# Mutating a nanobody against a Stakelama periplasmic divalent cation tolerance protein

The target was the periplasmic divalent cation tolerance protein from Stakelama: MSDTMMLVHTTFPDAATAKAVARELVEARFAACANVMAPCQSIYHWQDGIAEDPEVPVLFKTAIPLTDRLCARLTALHPYDVPVIEHWIAHAAPPAIAWVHASTGA

Starting nanobody, numbered sequentially: QVQLQESGGGLVQAGGSLRLSCAASGSSIRRYYMGWYRQAPGKQRELVAHSNIVGATYYADSVKGRFTISRDNAKNTVYLQMNSLKPEDTAVYYCNAKRLLRGNHYYDYWGQGTQVTVSS

In silico complex, binder last:
Amino acid sequence: MSDTMMLVHTTFPDAATAKAVARELVEARFAACANVMAPCQSIYHWQDGIAEDPEVPVLFKTAIPLTDRLCARLTALHPYDVPVIEHWIAHAAPPAIAWVHASTGA
Amino acid sequence: QVQLQESGGGLVQAGGSLRLSCAASGSSIRRYYMGWYRQAPGKQRELVAHSNIVGATYYADSVKGRFTISRDNAKNTVYLQMNSLKPEDTAVYYCNAKRLLRGNHYYDYWGQGTQVTVSS
Repeated sequence: MSDTMMLVHTTFPDAATAKAVARELVEARFAACANVMAPCQSIYHWQDGIAEDPEVPVLFKTAIPLTDRLCARLTALHPYDVPVIEHWIAHAAPPAIAWVHASTGA
Repeated sequence: QVQLQESGGGLVQAGGSLRLSCAASGSSIRRYYMGWYRQAPGKQRELVAHSNIVGATYYADSVKGRFTISRDNAKNTVYLQMNSLKPEDTAVYYCNAKRLLRGNHYYDYWGQGTQVTVSS
């Protein structure tokens, strides 16, 4: 069994939206898990200045073959016009990898 | 590019009820935060209620328990059920749609408003 999974990350404008989208994606088995995190302060370029506002980060854990499907569904559900959705490969112990595959049916 | 048209306003006695409707056209309301605002003469426009894209709702303290926002995505329409109306609820009520870009940055769209008058 491979020792890799996919981590997918994005931020939401508020906790209610973050929780609802995370729940839908886990229930539909696009991800094994979603960590809805404490709010962060996002600092970023916007037009001719620097903007700051709170956002709620969510980290999804899924099987490698589901990456594109999860990102596509997450984009469709995301409240932002052009959300930033990042992903990267992570290594984990065999029982965790097995759990991710069992939870997603991958 | 969403266009909003309110209806259902009018004159009502204190303690009565009204249901406001906001029909949207030009775009689906599915991806919009929908809200109701009101403005009494000489006062600033204030948020009354809103519904985010996942159905979470917010109400101003002055209307909590008396007003209910709802949306019907199939009819592309948002409602404000107003119960137990008071003279201080007298205002022009505006439907609002917000399309988020990122964070607190959004495009705002407004209807033309509908008058609600509550007599004592």

Nothing here was measured; all structures and binding effects are computational predictions.

## Step 1: Y33R + H105G

Where Y33R + H105G was made, predicted affinity slipped. In the parent, CDR1's Tyr33 hydrogen-bonded to target Asp14 and Thr17, while CDR3's His105 lay against target Tyr44 and Trp46 and hydrogen-bonded to both. Glycine has no side chain to do that job, but the variant could not be placed reliably, so the cause stayed uncertain. The starting design remained the parent.

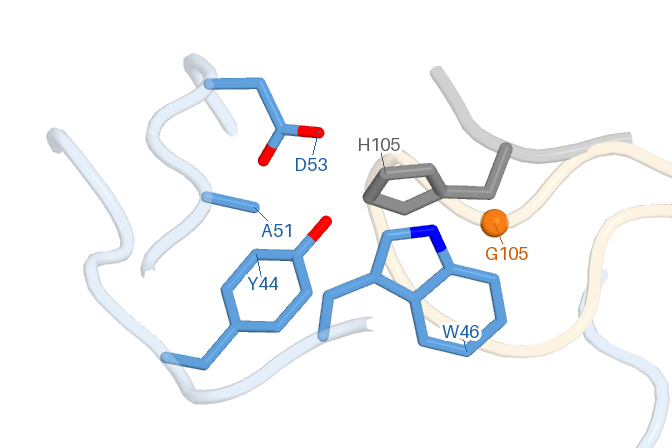
H105G near target Tyr44 and Trp46, with the old side chain gray, the new residue orange and the target blue. The close-ups each come from a single predicted structure, whose polar contacts are dashed; the text follows the consensus of the predictions, so the two can differ.

## Step 2: A56V + R102Y

The modelled grip of the A56V + R102Y variant tightened. In CDR2, Ala56 had only grazed Ala16 on a target helix, whereas the larger valine sat against it. In CDR3, Tyr102 kept arginine's contacts with target Tyr44, Trp46 and Tyr80 and replaced the salt bridge to target Glu55 with a hydrogen bond. A ring tipped with a hydroxyl plausibly suits this aromatic patch with an acidic edge, though either mutation could have supplied the gain. Both were carried forward.

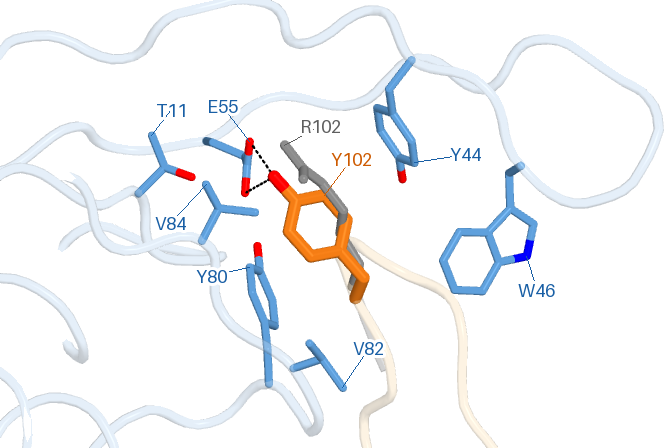
R102Y among target Tyr44, Trp46, Glu55 and Tyr80.

## Step 3: Y58A + L100R

For Y58A + L100R, computed binding was weaker than the parent's. CDR2 position 58 made no lasting target contact either way. In CDR3, Arg100 kept leucine's backbone hydrogen bond to target Asp81 and its contact with Tyr80, but touched Pro13 instead of Pro79. A charged side chain may fit poorly among these target rings. The pair was dropped.

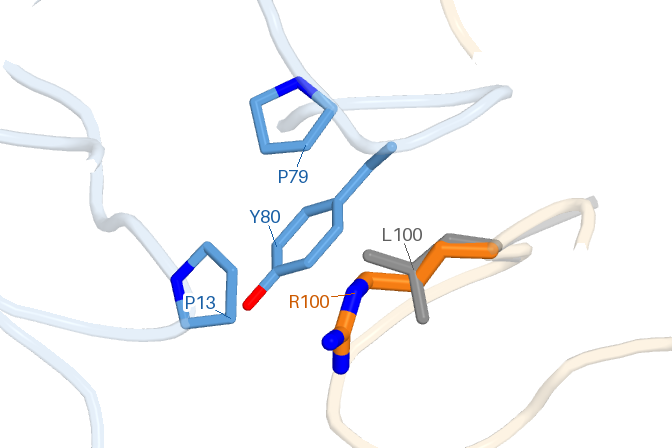
L100R beside target Pro13, Pro79 and Tyr80.

## Step 4: L100R + Y102N

The predicted verdict on L100R + Y102N was strongly detrimental, and no trustworthy bound structure emerged. Asparagine is probably too short to span target Tyr44, Trp46, Glu55 and Tyr80 as the binder's Tyr102 had, which may have compounded any cost of Arg100. Neither was kept.

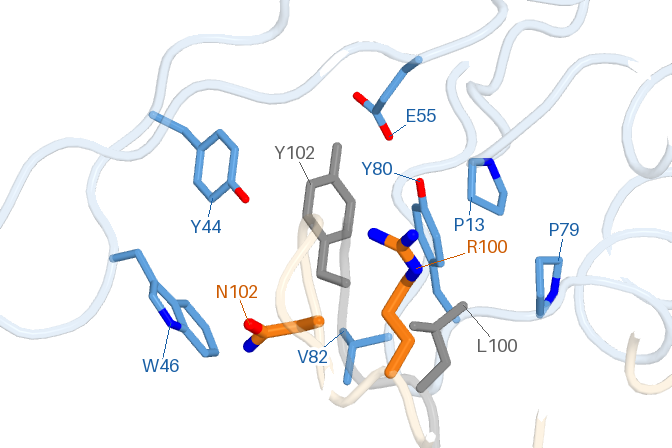
Y102N and L100R with target Pro13, Tyr44, Trp46 and Tyr80.

## Step 5: V54L + Y102F

The call for V54L + Y102F was that predicted binding went down. The binder's Phe102 still met the target's aromatic patch but, lacking a hydroxyl, lost the bond to Glu55. In CDR2, Leu54 touched target Ala20 instead of valine's partners, Val21 and Leu77. Either change could have hurt, and the parent stood.

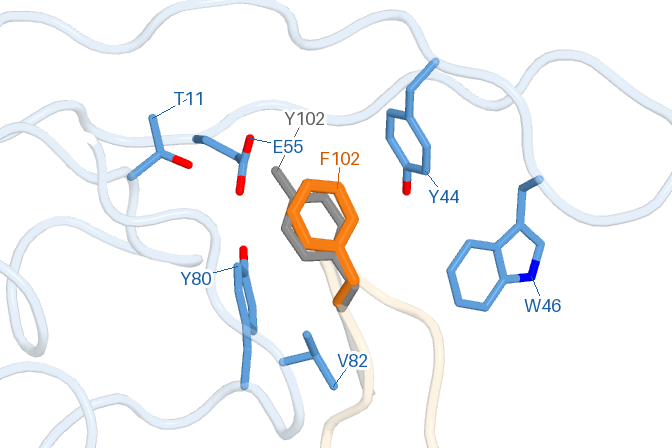
Y102F near target Tyr44, Trp46, Glu55 and Tyr80.

## Step 6: R30K + K98R

With R30K + K98R, predicted affinity climbed. Both swaps conserved a positive charge, and neither CDR1 position 30 nor CDR3 position 98 held a consistent target contact before or after. The contacts therefore did not explain the gain. This variant became the parent.

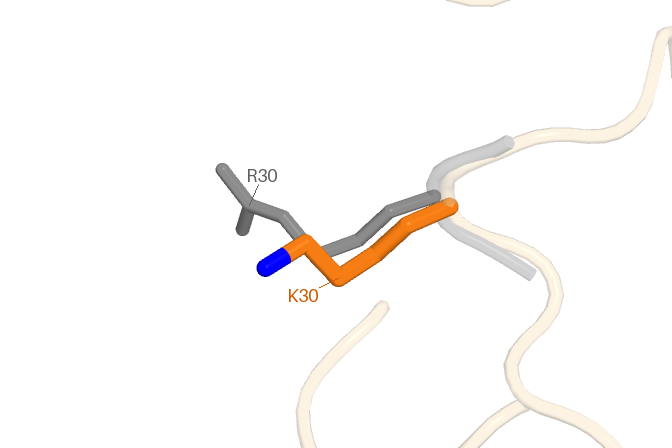
R30K, with no target residue close enough to draw.

## Step 7: R31Q + Y102F

The expected grip of R31Q + Y102F loosened sharply, leaving no dependable model of the complex. CDR1's Arg31 had hydrogen-bonded to the backbone of target His78 and Tyr80 and formed a salt bridge with Asp81. Shorter, neutral glutamine cannot make that bridge, a loss that likely added to removing the binder's Tyr102 hydroxyl. Both were discarded.

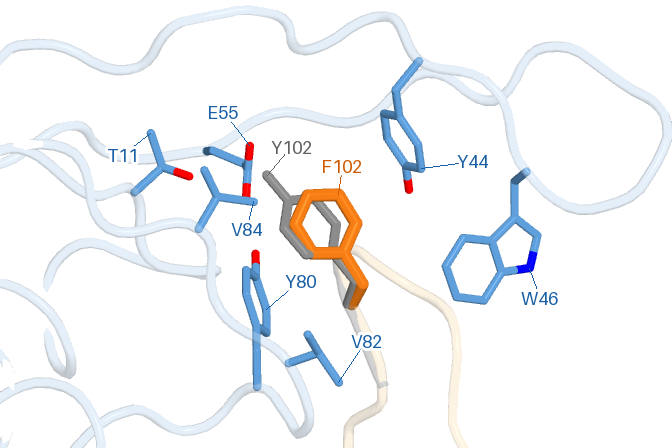
Y102F surrounded by target Tyr44, Trp46, Glu55 and Val82.

## Step 8: Y33I + V56I

Computed binding of Y33I + V56I was on par with the parent's. The binder's Ile56 reached beyond target Ala16 to Thr17 and Ala20, while binder positions 33 and 100 both lost touch with target Pro79. The gain along the helix may have offset the loss at the loop. The parent was unchanged.

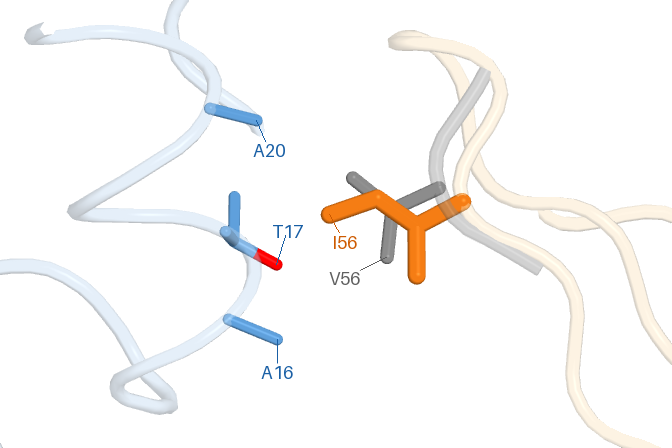
V56I against target Ala16, Thr17 and Ala20.

## Step 9: I53Y + Y102H

I53Y + Y102H was predicted to be highly detrimental and was set aside. CDR2's Ile53 had rested on target Pro79, where tyrosine may be too bulky, and histidine at binder position 102 has less reach toward target Glu55 than tyrosine. Without a credible bound model, both explanations remained guesses.

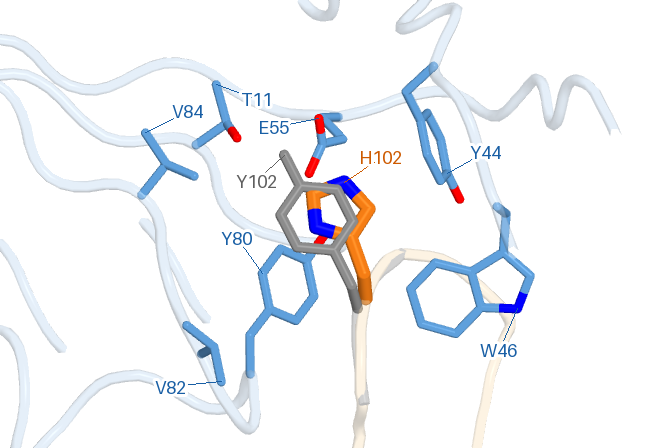
Y102H with target Tyr44, Trp46, Glu55 and Tyr80.

## Step 10: V54F + L100F

For V54F + L100F, the computed call was that binding fell. The binder's Phe54 added target Thr17 and Ala20 to valine's contacts, and its Tyr33 regained hydrogen bonds to target Asp14 and Thr17. However, binder positions 33 and 100 both came off target Pro79. The larger rings may have shifted the nanobody on that loop, and neither was retained.

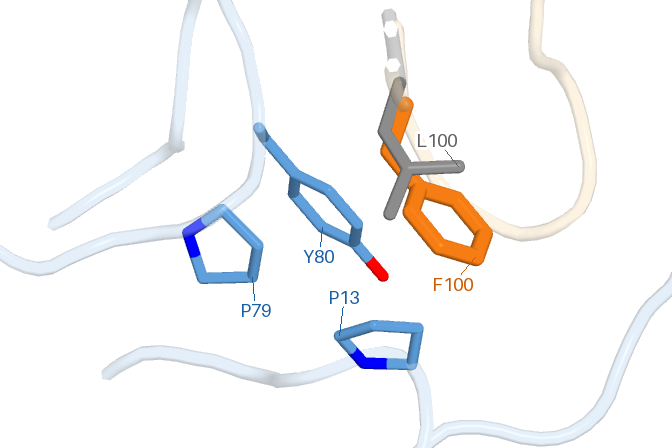
L100F next to target Pro13, Pro79 and Tyr80.

## Step 11: I53L + D108E

Once I53L + D108E was made, predicted affinity rose. The binder's Leu53 lay against target Pro79 as isoleucine had, and CDR3 position 108 still had no stable target partner. The binder's Arg31 gained a hydrogen bond to the backbone of target Ala76, suggesting a subtle reseating that could not be pinned on either mutation. Both joined the parent.

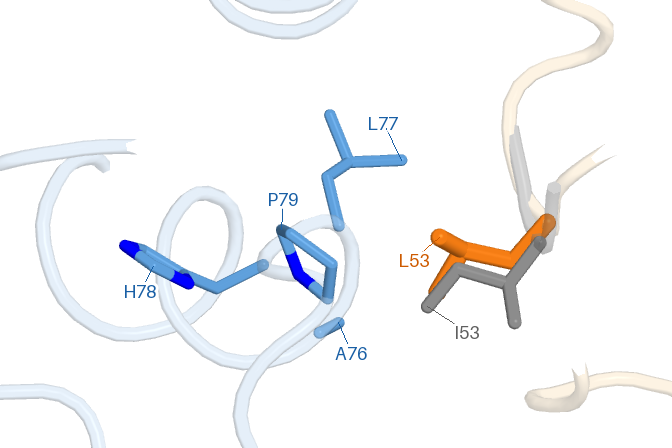
I53L near target Ala76, Leu77, His78 and Pro79.

## Step 12: V56S + G103I

The modelled grip of V56S + G103I loosened greatly, with no convincing placement on the target. CDR3's Gly103 had hydrogen-bonded through its backbone to target Tyr80, and a branched side chain could distort that geometry. Serine also offered less nonpolar surface for target Ala16. The pair was rejected.

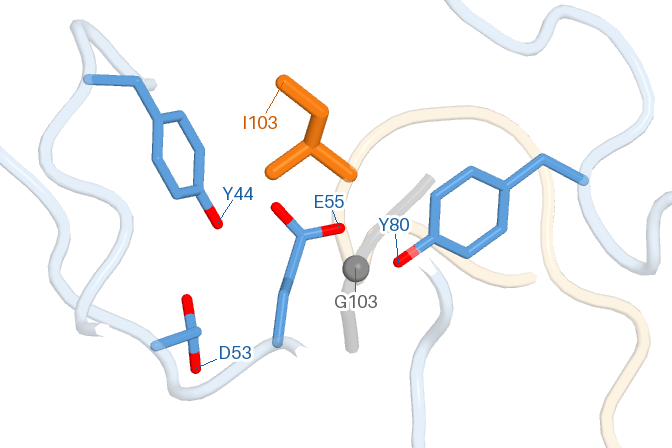
G103I among target Tyr44, Asp53, Glu55 and Tyr80.

## Step 13: L53V + N104T

Predicted binding of L53V + N104T was far weaker than the parent's. The binder's Val53 still touched target Pro79, and CDR3's Thr104 kept asparagine's contacts with target Asp53, even adding a hydrogen bond. The bond from binder Arg31 to target Ala76 disappeared, but that hardly explained so large a drop. The parent stayed.

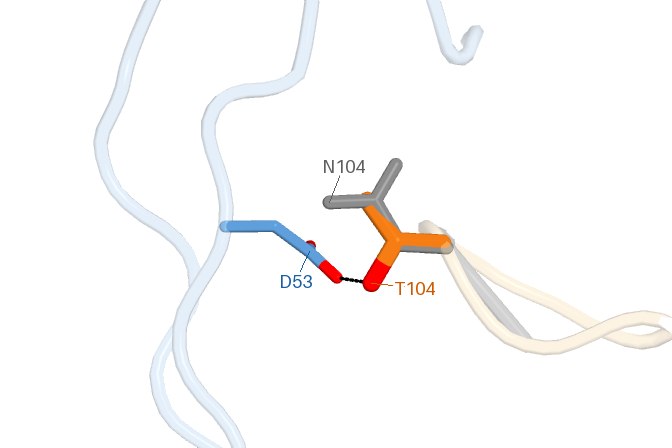
N104T beside target Asp53.

## Step 14: Y33F + V54T

The computed verdict on Y33F + V54T was severely detrimental. The binder's Phe33 only brushed target Pro79, and Thr54 left target Val21 and Leu77 for Ala20. Threonine resembles valine in shape, so its hydroxyl may have been unwelcome on that greasy surface, although Y33F could share the blame. Neither went forward.

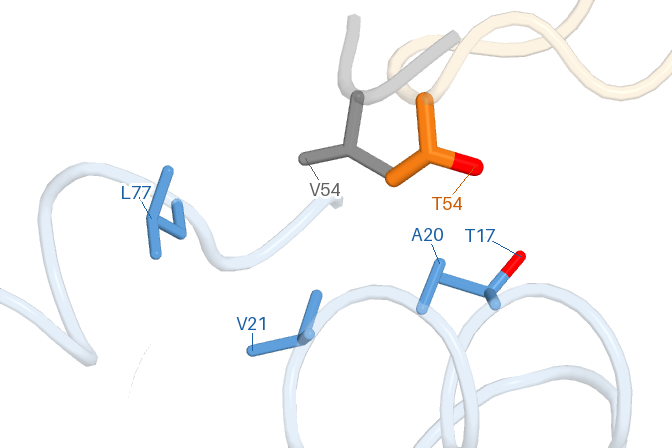
V54T with target Thr17, Ala20, Val21 and Leu77.

## Step 15: L53I + Y102R

The call for L53I + Y102R, both reversions to starting residues, was lower predicted binding. The binder's Ile53 stayed on target Pro79. Its Arg102 recovered the salt bridge to target Glu55 but lost tyrosine's packing against Glu55 and Val82. As in step 2, this suggested that fit mattered more here than charge pairing, though the mutation was again not isolated. Leu53 and Tyr102 remained in the parent.

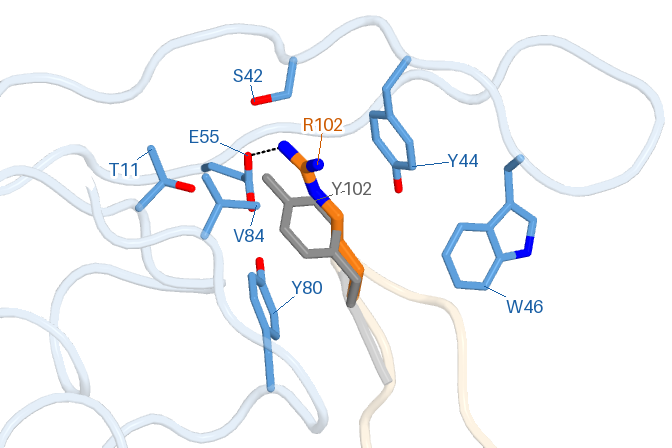
Y102R amid target Tyr44, Trp46, Glu55 and Tyr80.

## Step 16: R99L + G103P

Where R99L + G103P was made, expected affinity plunged, and the complex could not be modelled reliably. Leucine cannot replace the salt bridge from CDR3's Arg99 to target Asp81. Proline restricts the backbone and lacks an amide hydrogen, so it may have disrupted the binder loop beside target Tyr80. Both were dropped.

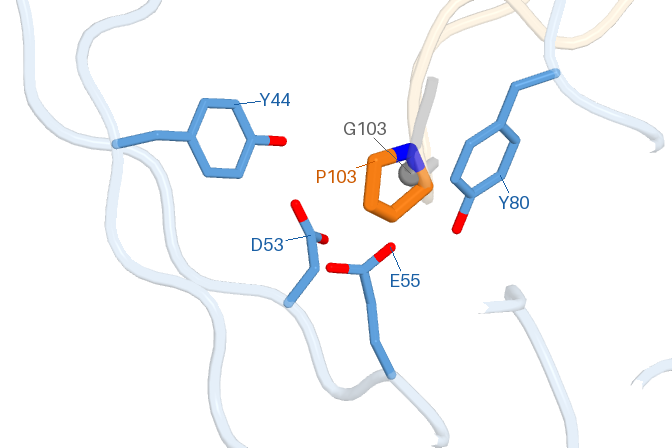
G103P near target Tyr44, Asp53, Glu55 and Tyr80.

## Step 17: L100Y + Y102F

The predicted grip of L100Y + Y102F loosened markedly. The binder's Tyr100 lost target Pro79, just as arginine and phenylalanine had there, while Phe102 lost target Trp46, Glu55 and Val82. Disturbing both CDR3 anchors together plausibly explained the size of the loss. The parent was retained.

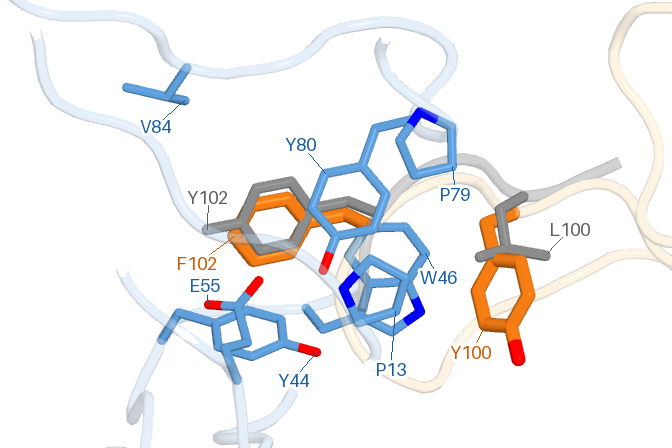
Y102F and L100Y with target Tyr44, Trp46, Glu55, Pro79 and Tyr80.

## The resulting design: R30K + I53L + A56V + K98R + R102Y + D108E

The best design came from step 11. It was predicted to bind far better than the start, with moderate confidence in its modelled interface.

Final sequence: QVQLQESGGGLVQAGGSLRLSCAASGSSIKRYYMGWYRQAPGKQRELVAHSNLVGVTYYADSVKGRFTISRDNAKNTVYLQMNSLKPEDTAVYYCNARRLLYGNHYYEYWGQGTQVTVSS

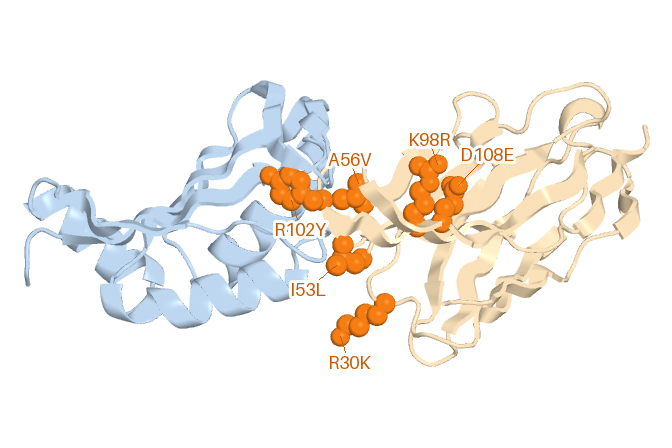
The final complex, with the target pale blue, the binder pale orange and the mutated side chains as orange spheres.

## What this target wants

The predictions favored a CDR3 fitted closely to the target's aromatic patch and its Pro79 to Val82 loop. On the binder, that meant leucine at 100, reaching target Pro13, Pro79 and Tyr80, and tyrosine at 102, with a ring for the aromatics and a hydroxyl for target Glu55. The best model also kept backbone hydrogen bonds from binder Leu100, Leu101, Gly103 and Asn104, with His105 against target Tyr44 and Trp46.

Around that core, the models favored binder arginines at 31 and 99 to pair with target Asp81. CDR2 did best with modest aliphatic side chains: Leu53 for target Pro79, Val54 for target Val21 and Leu77, and Val56 for target Ala16.

The predictions argued against charged or aromatic residues at binder position 100, any tested replacement of Tyr102, Gly103 or His105, larger or polar residues at 54, and neutral residues at 31 or 99. Since every mutation came paired with another, these single-position preferences remain inferences.